Q: What are the two sequences?

A: The target is a DoxX family protein from Acidobacteriota: MSRLKIAGLYLQALLYVFAGINHLWHPQPYLGVMPPYFAGPAFWVAFTGYCEIAGGLGLFLHRTRSLSAWSIAAMLLGYFTVHIHMLVHQADLYPTIPVWGLWARLAFQPVLIAWALLYSGSIDADGAKPVGRHPAESDKSQKS

The starting design is a 64-residue minibinder: SPEVDRLRRVIAEVRGLRRDARRLKREAEEDGDPEVDDIQAMLDALDELERFFQRALAIAEAQP

Q: Where do they meet?

A: The binder's two helices lie across a mostly hydrophobic, helical surface. One end has the target's F18, I21 and W25, the middle its L14 and L57, and the other end its Y10, F60 and L61, beside the polar H62, R63 and R65. All structures and effects on binding here are computational predictions, not measurements.

Q: Round 1 is V10I, in the binder's first helix, where valine rests against target I21. What happens?

A: Predicted binding is stronger, and I10 joins the baseline. Isoleucine keeps target I21 and also reaches W25. Its extra carbon probably fills space while preserving valine's branched shape.

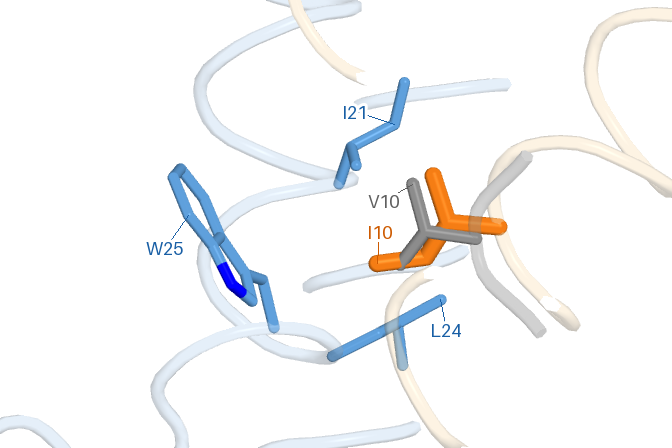
V10I beside target I21, L24 and W25, with the old side chain gray, the new one orange and target residues blue. Each close-up shows one of several predicted models, with close polar atoms joined by dashes; the text counts only contacts that most of the models share.

Q: Round 2 pairs E3L with R6M. In the baseline, E3 grazes target W25 and H26, while R6 lies against W25 and hydrogen-bonds to its backbone. How does it fare?

A: Predicted binding is much weaker, with no reliable placement of the binder. Methionine cannot make arginine's side-chain hydrogen bond, a plausible cost, though E3L may contribute.

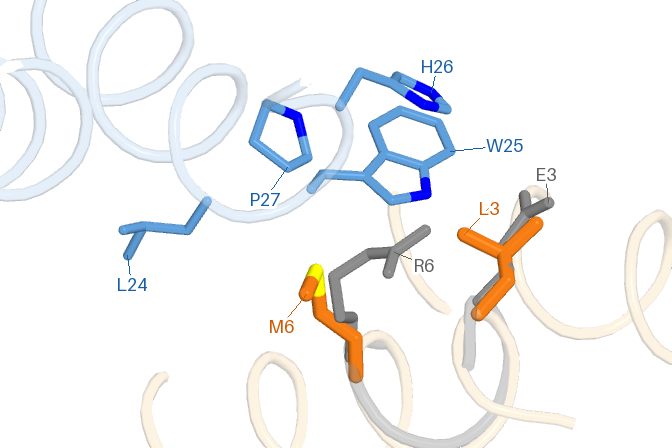
R6M and E3L near target L24, W25, H26 and P27.

Q: Round 3 is A45I, in the second helix, where alanine touches target L14 and F60. What is the result?

A: This edit alone makes predicted binding far weaker and leaves the pose uncertain. The helix probably sits too close to the target here to admit a bulky, branched side chain.

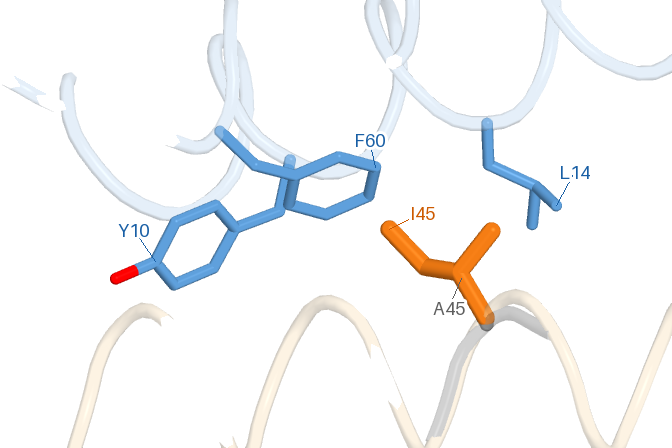
A45I among target Y10, L14 and F60.

Q: Round 4 combines I10F, L17A and A45D. I10 touches target I21 and W25, L17 target L57, and A45 target L14 and F60. And the outcome?

A: Predicted binding is again much weaker, without a dependable pose. The ring could crowd its site, alanine could leave a gap, and aspartate could bury a charge. These effects cannot be separated.

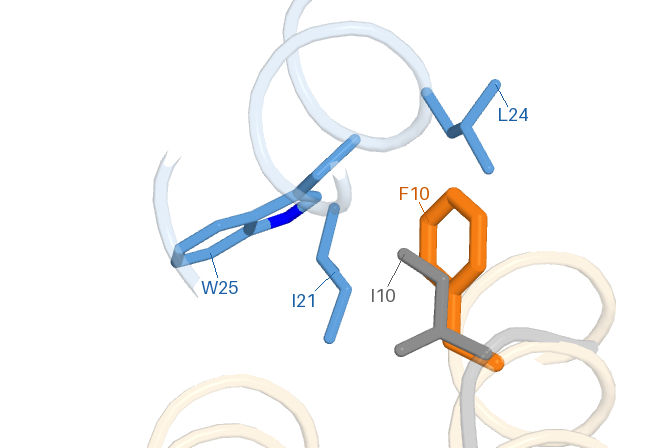
I10F beside target I21, L24 and W25.

Q: Round 5 brings L7G and A41V. L7 leans on target W25, and A41 on target Y10 and F60. What changes?

A: Predicted binding strengthens, so both edits enter the baseline. V41 keeps the same aromatic partners, while G7 hardly reaches target W25. Binder E3 gains a backbone hydrogen bond to W25 and contact with target H26, I10 meets target L24, and binder F52 loses W25. Valine may fit more snugly, or removing leucine may let the first helix settle.

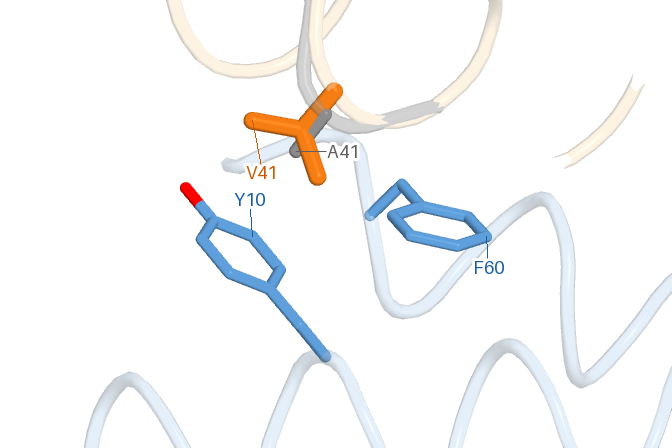
A41V against target Y10 and F60.

Q: Round 6 is D38Q, L49T and F52Y. D38 hydrogen-bonds to target Y10 and forms a salt bridge with R65. L49 touches target L14, V17 and F18, and F52 touches F18. How does this compare?

A: Predicted binding is stronger, and all three carry forward. Q38 gives up the salt bridge but keeps the bond to target Y10, adds one to F60's backbone, and touches L61 and H62. Binder E35 gains a hydrogen bond to H62. T49 and Y52 touch only target F18. The richer polar network may explain the gain, but no edit is isolated.

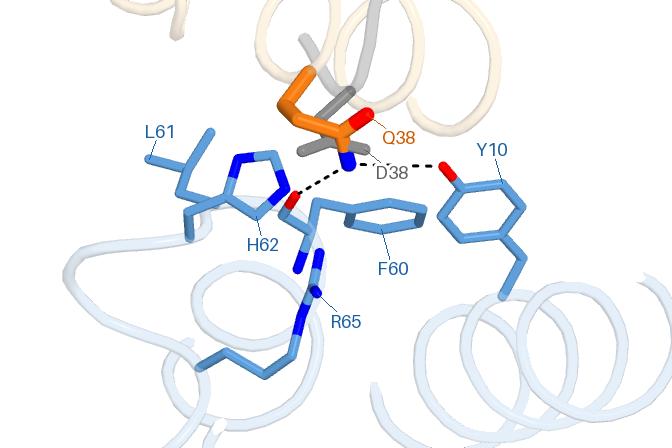
D38Q among target Y10, F60, L61, H62 and R65.

Q: Round 7 is Y52V with A56V, at residues resting on target F18 and W25 respectively. What follows?

A: Predicted binding becomes far weaker. V52 has no lasting contact, V56 stays on target W25, and binder Q38 loses its bond to target F60's backbone. Valine is probably too short to replace the ring at 52, though extra bulk at 56 may also matter.

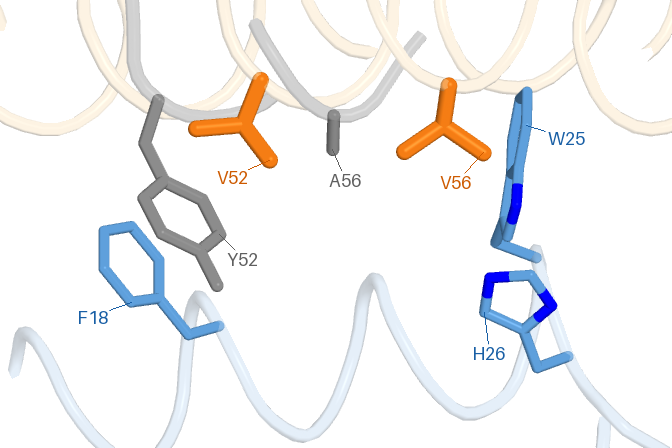
A56V and Y52V near target F18, W25 and H26.

Q: Round 8 is E3M and E35D. E3 touches target H26 and bonds to W25 through its own backbone. E35 lies along target L61, H62 and R63, hydrogen-bonding to the latter two and forming a salt bridge with R63. What is the effect?

A: Predicted binding is weaker. M3 keeps the old contacts, but D35 retains only the salt bridge. Binder Q38 trades its bonds to target Y10 and F60 for one to H62's backbone. Aspartate, one carbon shorter, likely cannot sustain the network.

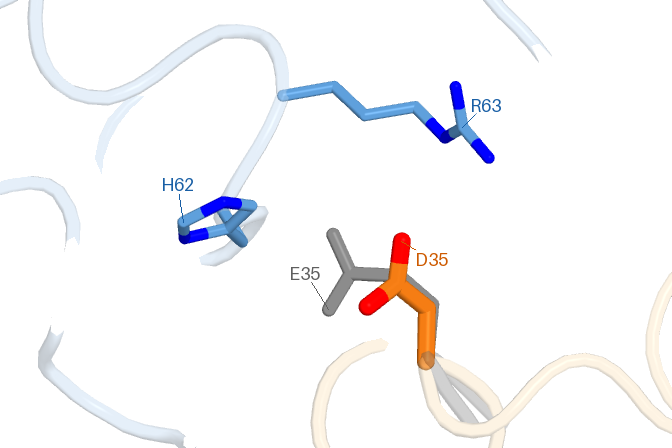
E35D beside target H62 and R63.

Q: Round 9 is E13S and L17R. E13 brushes target Y50, and L17 sits against target L57. How does it go?

A: Predicted binding is much weaker, and no trustworthy arrangement emerges. A charge against leucine is the likelier problem, although serine also favors helices less than glutamate does.

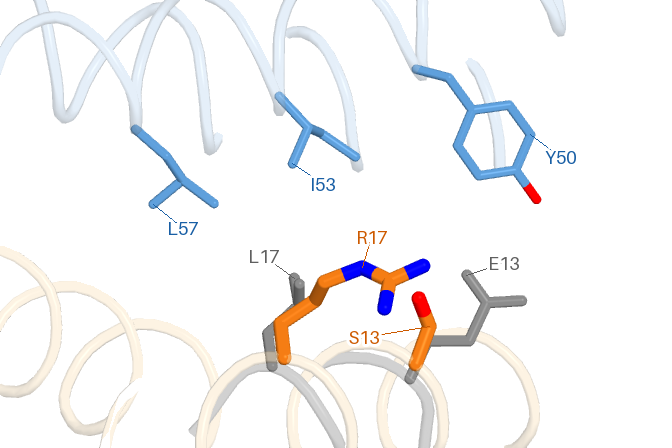
L17R and E13S near target Y50, I53 and L57.

Q: Round 10 is F53L, where phenylalanine spans target F18, I21 and W25. What comes of it?

A: The result is weaker predicted binding. L53 keeps target I21 and W25 but misses F18. Farther away, binder E35 loses some contact with target H62, and Q38 its bond to target Y10. The ring's reach probably helps seat the whole helix.

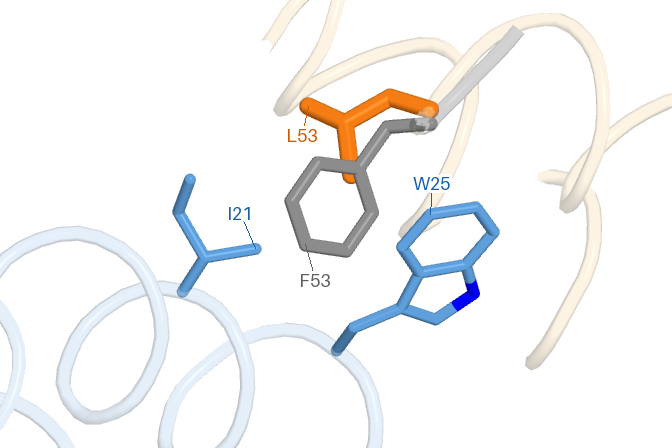
F53L beside target I21 and W25.

Q: Round 11 combines E35D, V41A and F53N. E35 grips target L61, H62 and R63, V41 touches target Y10 and F60, and F53 covers target F18, I21 and W25. What is predicted?

A: Predicted binding weakens. D35 just skims target H62, A41 keeps both partners, and N53 touches only target W25. Binder Q38 loses its bonds to target Y10 and F60. Shorter side chains at 35 and 53 plausibly cost contact, as before.

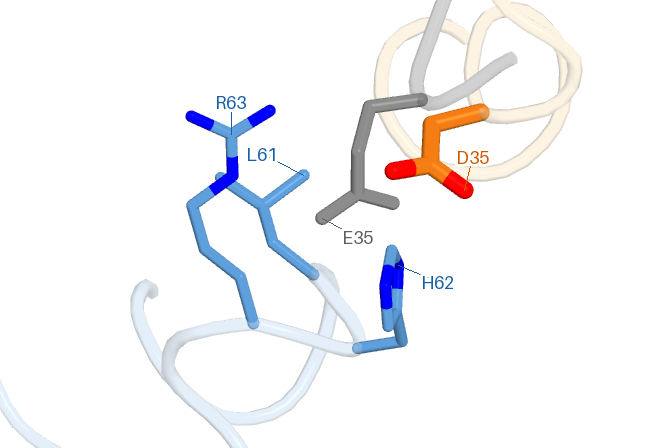
E35D near target L61, H62 and R63.

Q: Round 12 is E3V, Q38E and A45D. E3 contacts target W25 and H26, Q38 target Y10, F60, L61 and H62, and A45 target F60. Where does that lead?

A: To far weaker predicted binding and an unresolved pose. Charged glutamate cannot donate a hydrogen bond to a backbone carbonyl, and aspartate puts charge against a ring. A45D also appears in round 4, making it a suspect, though it is not isolated.

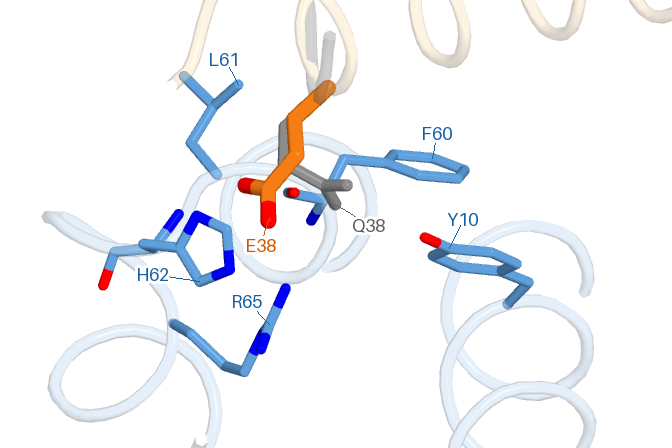
Q38E among target Y10, F60, L61, H62 and R65.

Q: Round 13 is E3P, I10L and V14I. E3 contacts target W25 and H26, I10 touches target I21 and L24, and V14 grazes I21. What happens?

A: Predicted binding is much weaker, and the binder's position is unclear. Proline may alter the start of the helix, or the reshaped side chains may fit poorly. The contacts do not settle it.

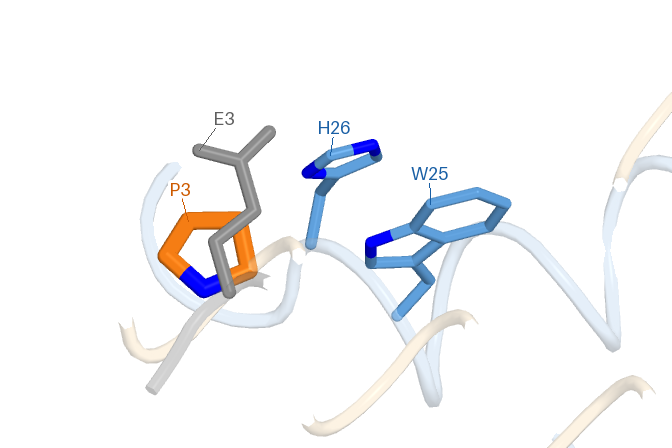
E3P beside target W25 and H26.

Q: Round 14 is G7L and E35D. G7 scarcely meets target W25, and E35 holds target L61, H62 and R63. How does the pair do?

A: It gives far weaker predicted binding, with no convincing pose. Other variants with D35 lose less, so leucine may add strain here. Yet the starting design accommodates L7, so any such cost depends on context.

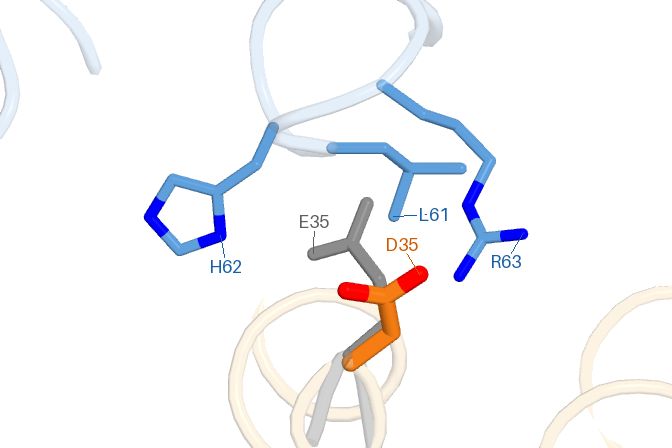
E35D alongside target L61, H62 and R63.

Q: Round 15 is I10W, V41F and L57V. I10 touches target I21 and L24, V41 target Y10 and F60, and binder L57 target W25. What results?

A: Predicted binding is much weaker, and the complex is poorly defined. Two large rings may overfill compact sites, while valine may fall short of target W25.

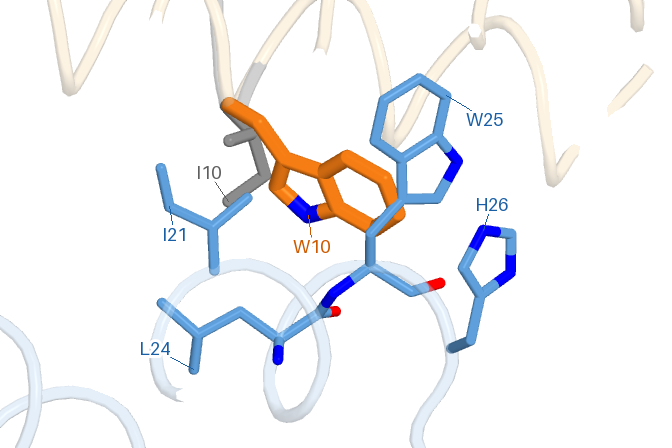
I10W among target I21, L24, W25 and H26.

Q: Round 16 is Q38R. Glutamine bonds to target Y10 and F60's backbone and touches L61 and H62. What is the effect?

A: Predicted binding is about unchanged, and the baseline keeps Q38. R38 touches target H62 and sits near the like-charged R65, while binder E35 loses a hydrogen bond to H62. The contacts do not explain this tolerance, which suggests glutamine's bonds are not essential.

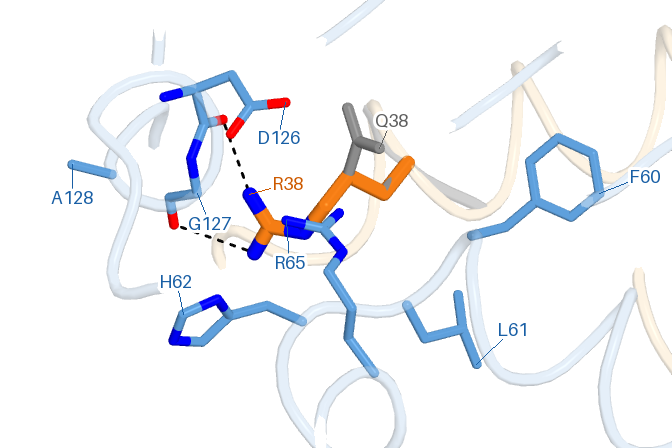
Q38R near target F60, L61, H62 and R65.

Q: Round 17 is R6F, R8I and V41E. R6 bonds to target W25's backbone and touches P27, R8 has no persistent contact, and V41 meets target Y10 and F60. How does it fare?

A: Predicted binding is far weaker, with the pose in doubt. Losing arginine's hydrogen bond or placing a charge against two rings could each be responsible.

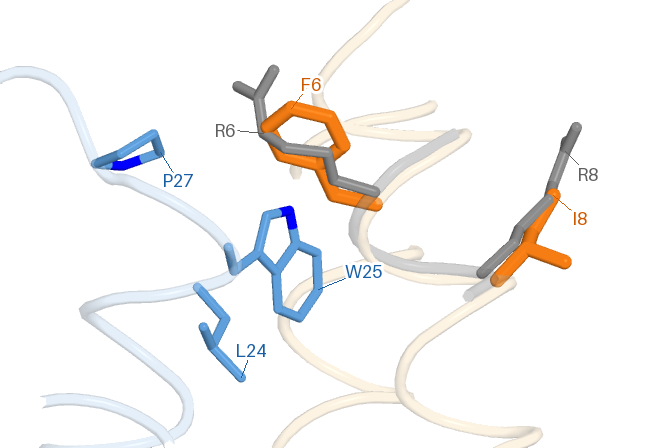
R6F and R8I with target L24, W25 and P27.

Q: Which design is best overall?

A: The round 6 baseline, carrying L7G, V10I, D38Q, A41V, L49T and F52Y. Its predicted binding is much stronger than the start's, with a confidently modelled interface: SPEVDRGRRIIAEVRGLRRDARRLKREAEEDGDPEVDQIQVMLDALDETERYFQRALAIAEAQP

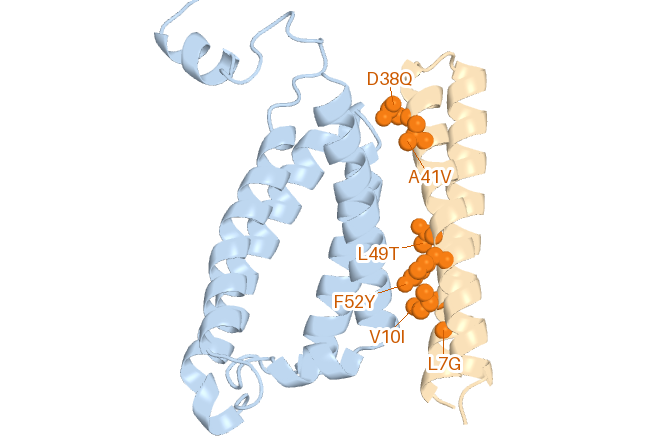
The final complex, with the target pale blue, the binder pale orange and side chains that differ from the start as orange spheres.

Q: What does this target want from a binder?

A: The predictions favor closely sized hydrophobic side chains. Single edits support isoleucine at binder position 10 against target I21, alanine at 45 against target F60, and phenylalanine at 53 across target F18, I21 and W25.

Combined edits suggest, less firmly, leucine at 17 against target L57, valine at 41 against target Y10 and F60, and an aromatic at 52 against target F18. At the edges, they favor arginine at 6 for target W25's backbone and glutamate at 35 for target H62 and R63. Position 38 accepts glutamine or arginine.

The predictions argue against bulk at 45 and shortening 53, and more tentatively against shortening 35, large rings at 10 or 41, and charges at 17, 41 or 45.